The target is a phosphohistidine phosphatase from Streptosporangiales.

Target sequence: MNTLIVLRHAKAAHVPGLADRQRPLTDRGEGDAGRAGDTLKSLGFSPDLVLCSPSERTRRTAELALAELSPDAPVHIETDIYEAYPDELVELIRRTGDEVSTLLLVGHNPGVHELVVSLTLARDLDKFPPGAFAVIETTEAWPDLGPGDGRLTHRWNPKD

Starting binder sequence: MSNQEEYNELKRKLIYNPTKEQREEKRSEIIQPLEKFDDDIEEDEESLLEQLKKLYEKIKRIF

The two are predicted to dock like this:
Amino acid sequence: MNTLIVLRHAKAAHVPGLADRQRPLTDRGEGDAGRAGDTLKSLGFSPDLVLCSPSERTRRTAELALAELSPDAPVHIETDIYEAYPDELVELIRRTGDEVSTLLLVGHNPGVHELVVSLTLARDLDKFPPGAFAVIETTEAWPDLGPGDGRLTHRWNPKD
Amino acid sequence: MSNQEEYNELKRKLIYNPTKEQREEKRSEIIQPLEKFDDDIEEDEESLLEQLKKLYEKIKRIF
């Protein structure tokens, strides 16, 4: 049994003249990222490995979420998560070593939203807002993971 | 069909219809606007749908 946790970066500011990769979280986004991590901890999850986009908003989201959840988990900065299509995210996840039981991926829409929909075939996940997470369980080994192989066991939105 | 359902269908066309070559050549032109629309999730869904239709027509001309 493998667990994939998909976390969309929390709400980020639009700052005129600032490069997209450097957009910071808003104050709301920082709070929501921490709450996402606290919620995952209360549900009993403990990521073994974190894959995170290089952008400021994803890195800060991961930092805040992991602080009480899994502060010692290795965090791999993966440039391919930035501007990724959903199938590219699946390919990245499939490279995960078999020693990892719980993988956290921190990324961006539309890629992470469509990743969750593709893996689970969920029909009631019309939105995946900033700071949201989805927990997906699978009986597949990481290299064999593909569309329809996951079961959506938990979902959380910061403002609900 | 709701606006949200139509929004998601157009978004999926922009994600799944491009060839591998088009995805590489037009990655930022497709993905960055889609992320921006989703970053503004609490704004008027009709306005976002109109923006997405304009993007789709622009990108379709490139296909």

All structures and outcomes here are computed predictions, and none has been tested experimentally.

## Variant 1

How does I30F, in the binder's second helix, compare with the starting design? It gives a predicted loss. Both isoleucine and phenylalanine only graze target Y85, so the ring adds bulk without adding packing. Binder Y16 gains a hydrogen bond to target E114, and the contacts leave the loss unexplained. The starting design remains the current lead.

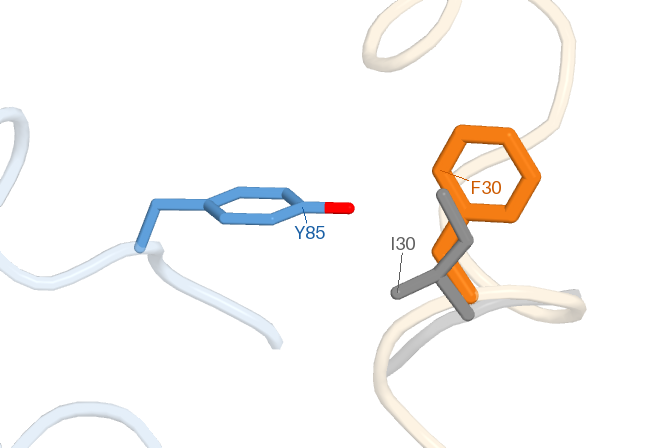
I30F beside target Y85, with the old side chain gray, the new one orange and target residues blue. In every panel, a dashed line is a polar contact in that particular model; some don't hold up in repeat predictions, and the text doesn't count them.

## Variant 2

What does Y16F/R23F do? It scores far below the current lead. In the first helix, F16 still rests on target P86. In the second, F23 keeps the packing on target Y85 and makes a backbone hydrogen bond to it, but loses arginine's salt bridges to target D87 and E88. Leaving those acids unpaired may be costly, though either mutation could contribute.

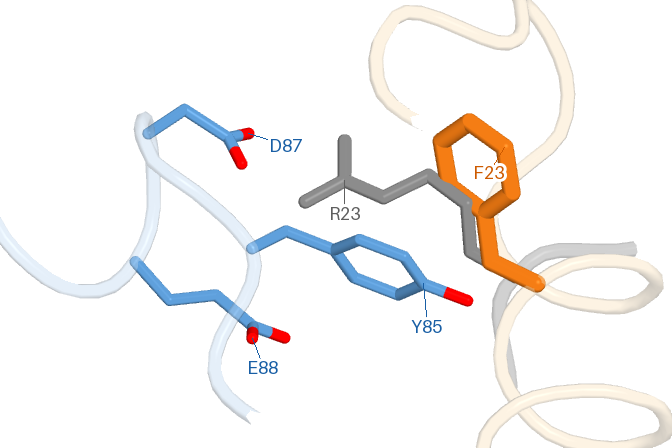
R23F with target Y85, D87 and E88.

## Variant 3

How does R27E/E35Y fare? The calculation strongly disfavors it, and the binder cannot be placed reliably. In the current lead, R27 pairs with target E88, while E35 pairs with target R57 and hydrogen-bonds to target H9 and H108. Reversing one charge and removing the other plausibly spoils the second helix's electrostatic match.

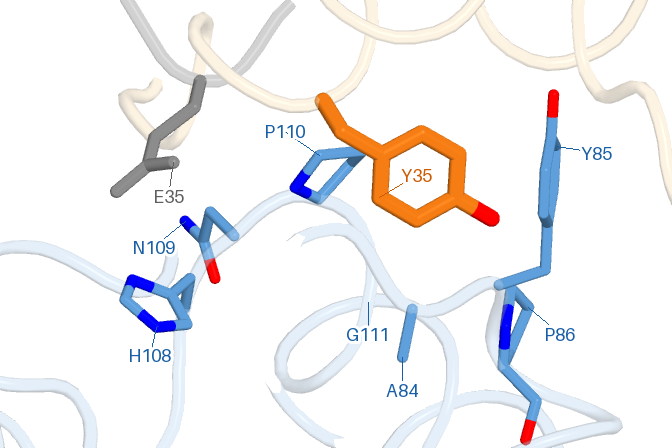
E35Y, laid onto the earlier design's pose, near target Y85, H108, N109 and P110.

## Variant 4

What happens with L34Y? The predicted loss is large, and the binding mode becomes uncertain. Binder L34 sits against target P110, a natural nonpolar pairing. Tyrosine may be too long or too polar for that spot.

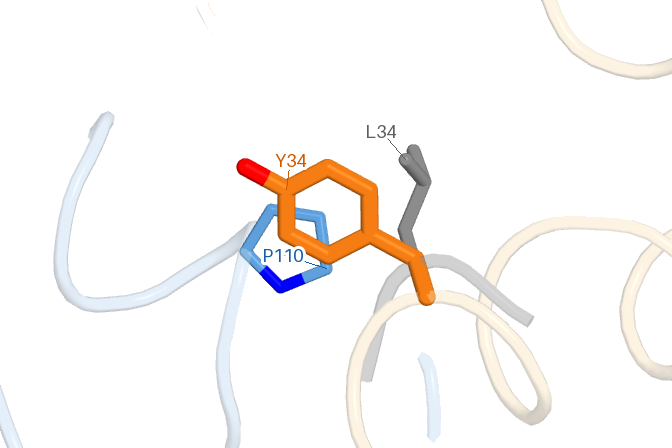
L34Y beside target P110.

## Variant 5

Where does R23F/D40E land? It scores below the current lead. F23 again gives up the salt bridges to target D87 and E88, although binder K20 now reaches D87. Binder D40 only brushes target H14, and E40 finds no stable partner. The lost arginine is the likelier cause, with K20 perhaps softening the cost.

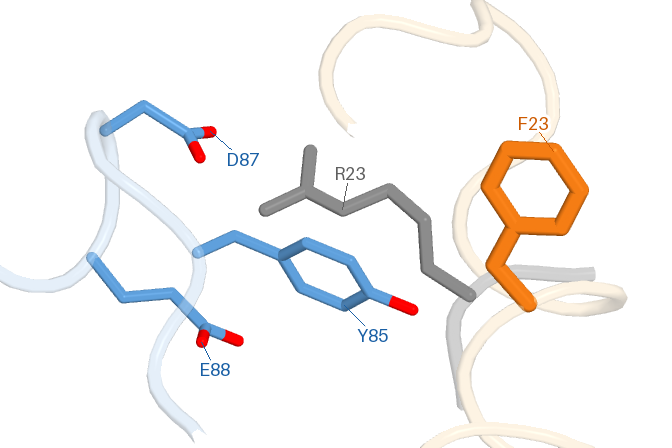
R23F with target Y85, D87 and E88.

## Variant 6

What is the effect of I30G/L34W? It is predicted to be very damaging, leaving no trustworthy pose. Glycine removes little contact but tends to destabilize helices, and tryptophan replaces the leucine on target P110. The result echoes L34Y, though the effects cannot be separated here.

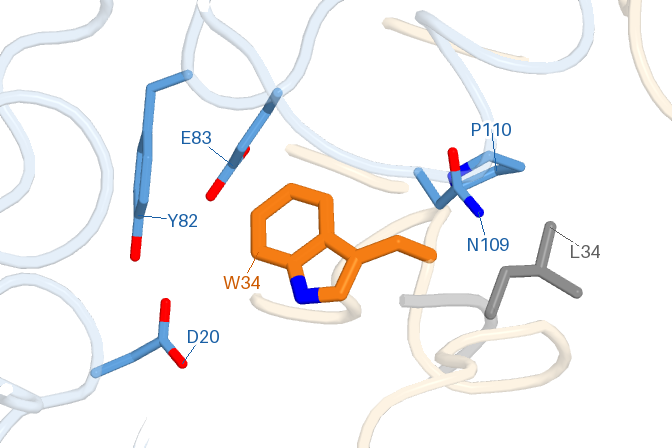
L34W near target Y82, E83, N109 and P110.

## Variant 7

How does R27Y perform? It brings a large predicted loss. Binder R27 lies against target E83 and Y85, hydrogen-bonds to the E83 backbone and pairs with target E88. Tyrosine instead contacts target Y82 and E83, and binder S28 loses its hydrogen bond to E83. This single mutation suggests that the acidic patch needs arginine's combination of reach and positive charge.

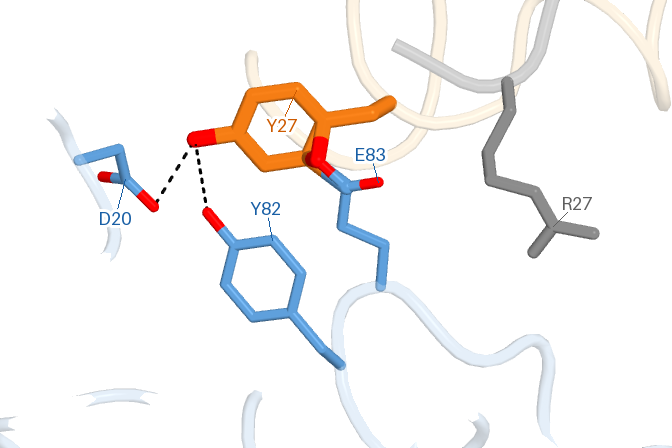
R27Y with target D20, Y82 and E83, the old binder laid onto the new pose.

## Variant 8

What follows from N8H/Y16T in the first helix? The pair is disfavored by the calculation. H8 hydrogen-bonds to and presses against target D126, whose backbone N8 engages. T16 loses hold of target P86, and binder R12 loses its salt bridge to target E114. The helix may sit less well, but neither mutation can be singled out.

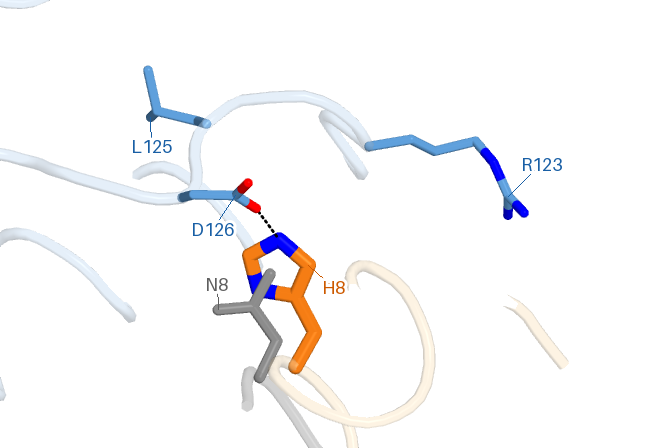
N8H with target R123, L125 and D126, the old binder laid onto the new pose.

## Variant 9

How does R23L/Q32Y compare? The result is a predicted loss. L23 keeps none of arginine's contacts with target Y85, D87 and E88. Y32 trades glutamine's hydrogen bond to target E83 for packing against target D20. Both mutations withdraw polar partners from target acids, which may explain the decline.

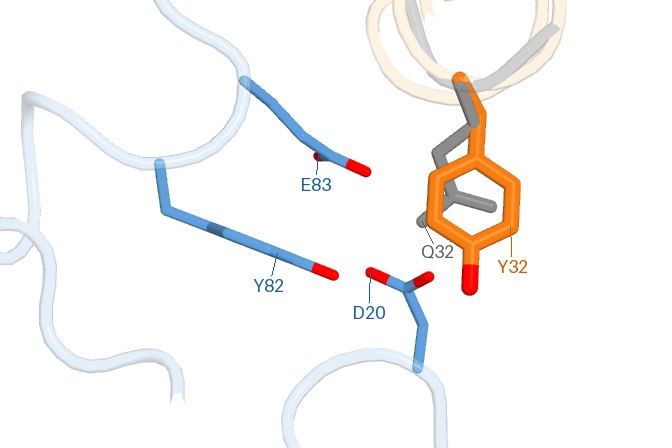
Q32Y with target D20, Y82 and E83.

## Variant 10

What does I31W do in the second helix? It scores below the current lead. Tryptophan keeps isoleucine's contacts with target E83, Y85 and P110 and adds target A84. However, binder Q32 no longer packs against target E83, nor binder E35 against target N109. The larger ring probably displaces its neighbors, so touching more of the target need not help.

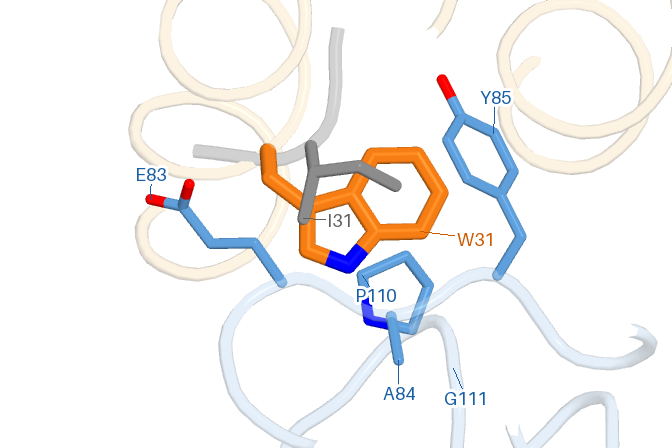
I31W among target E83, A84, Y85 and P110.

## Variant 11

How does Q4Y/R27Y fare? It is strongly disfavored by the calculation. Y4 lies against target D126 and K127 without glutamine's hydrogen bond to the D126 backbone. Y27 bonds to the backbone of target Y82 and E83 but cannot form the salt bridge to target E88. R27Y alone gives a large loss, so this says little about Y4.

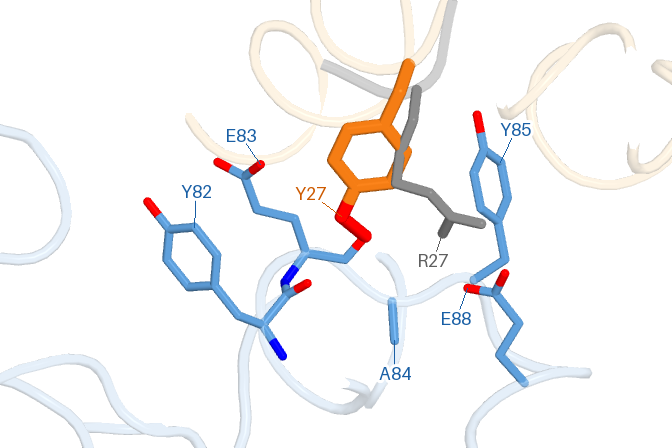
R27Y with target Y82, E83, Y85 and E88.

## Variant 12

What comes of L34S/D39Y? It scores far below the current lead, with no dependable placement on the target. Serine is probably too small and polar to replace leucine against target P110. Tyrosine removes the charge that pairs binder D39 with the target's R8 and R23. Either change could be responsible.

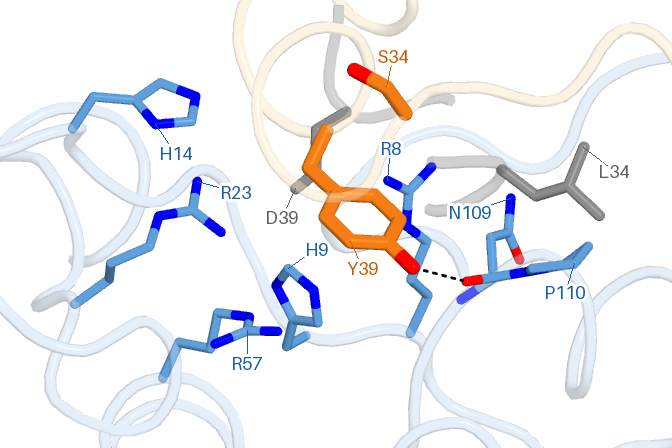
D39Y and L34S near target R8, R23, R57 and P110.

## Variant 13

What is the outcome of Q4F/Y16K? It is predicted to be tolerated, scoring about level with the current lead, and is not carried forward. F4 replaces the hydrogen bond to target D126 with packing on D126 and target K127, while K16 lets go of target P86. Either both lost contacts are dispensable or the mutations offset each other.

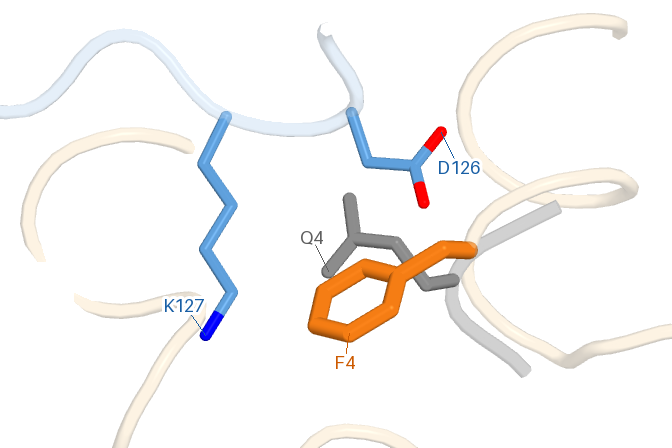
Q4F with target D126 and K127.

## Variant 14

What does K11R do in the first helix? It gives a predicted gain and becomes the current lead. Like lysine, arginine touches target P110 and hydrogen-bonds to target H113. Its longer side chain and flat tip also lie against H113 and form a salt bridge to target E114. A fuller fit may explain the gain, though no single contact can be credited.

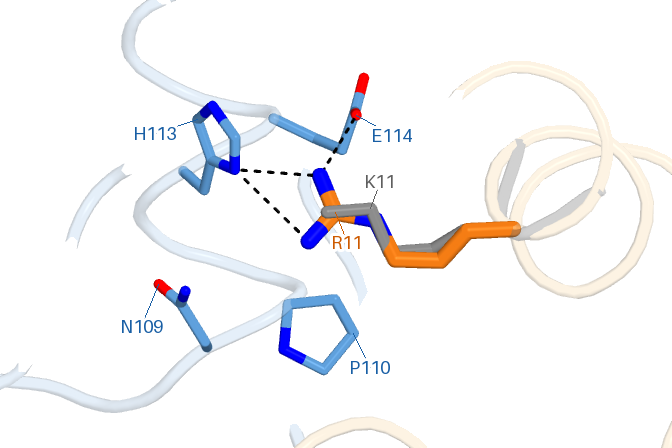
K11R with target N109, P110, H113 and E114.

## Variant 15

How does R11M compare? It scores about the same as the current lead, which keeps R11. Methionine retains only the packing on target P110, so arginine's polar contacts appear not to be essential. Shifts elsewhere may compensate: binder D38 pairs with target R8, and binder E35 moves toward target E83 and away from the like charge of target D20.

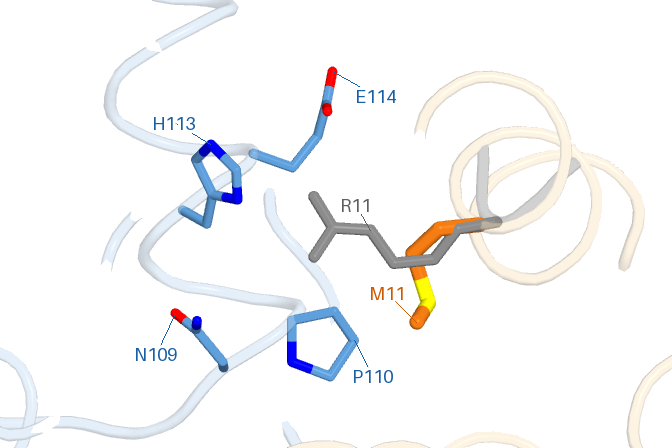
R11M with target N109, P110, H113 and E114.

## Variant 16

What is the effect of Q4I/L55F? It is predicted to be advantageous and becomes the current lead. I4 keeps the packing on target D126 and K127 but drops the backbone hydrogen bond. Position 55, in the third helix, has no lasting target contact with either side chain, and binder E35 loses touch with target H108. The contacts do not explain the gain, and neither mutation is tested alone.

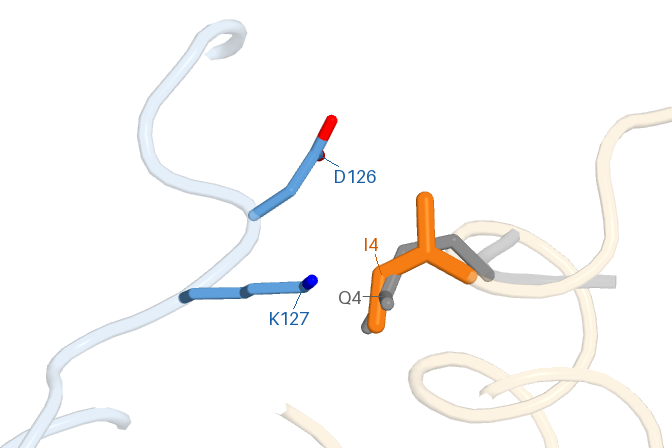
Q4I with target D126 and K127.

## What the target wants

The best design carries Q4I/K11R/L55F and scores far above the start, with a confidently predicted interface.

Final binder sequence: MSNIEEYNELRRKLIYNPTKEQREEKRSEIIQPLEKFDDDIEEDEESLLEQLKKFYEKIKRIF

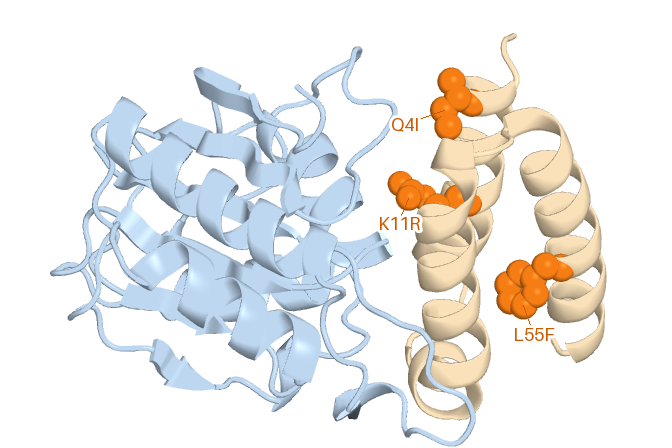
The final complex, with the target pale blue, the binder pale orange and side chains that differ from the start as orange spheres.

The predictions favor a second helix that matches the target's charges. Binder R23 and R27 face the acidic patch of target E83, D87 and E88, while binder E35 and D39 meet target R57 and R8. The evidence is clearest for R27, since the others change only in pairs. Between these charged groups, the calculation prefers medium aliphatic side chains, with binder I31 and L34 against target P110.

On the first helix, arginine at position 11 is favored over lysine beside target P110, H113 and E114, and methionine does about as well. Binder R12 and I15 stay unchanged against target E114 and P86. Position 4 appears to accept nonpolar side chains against target D126 and K127.

The predictions argue against removing the second helix's salt bridges or placing aromatic rings at binder positions 30, 31 and 34, even where a larger side chain reaches more of the target.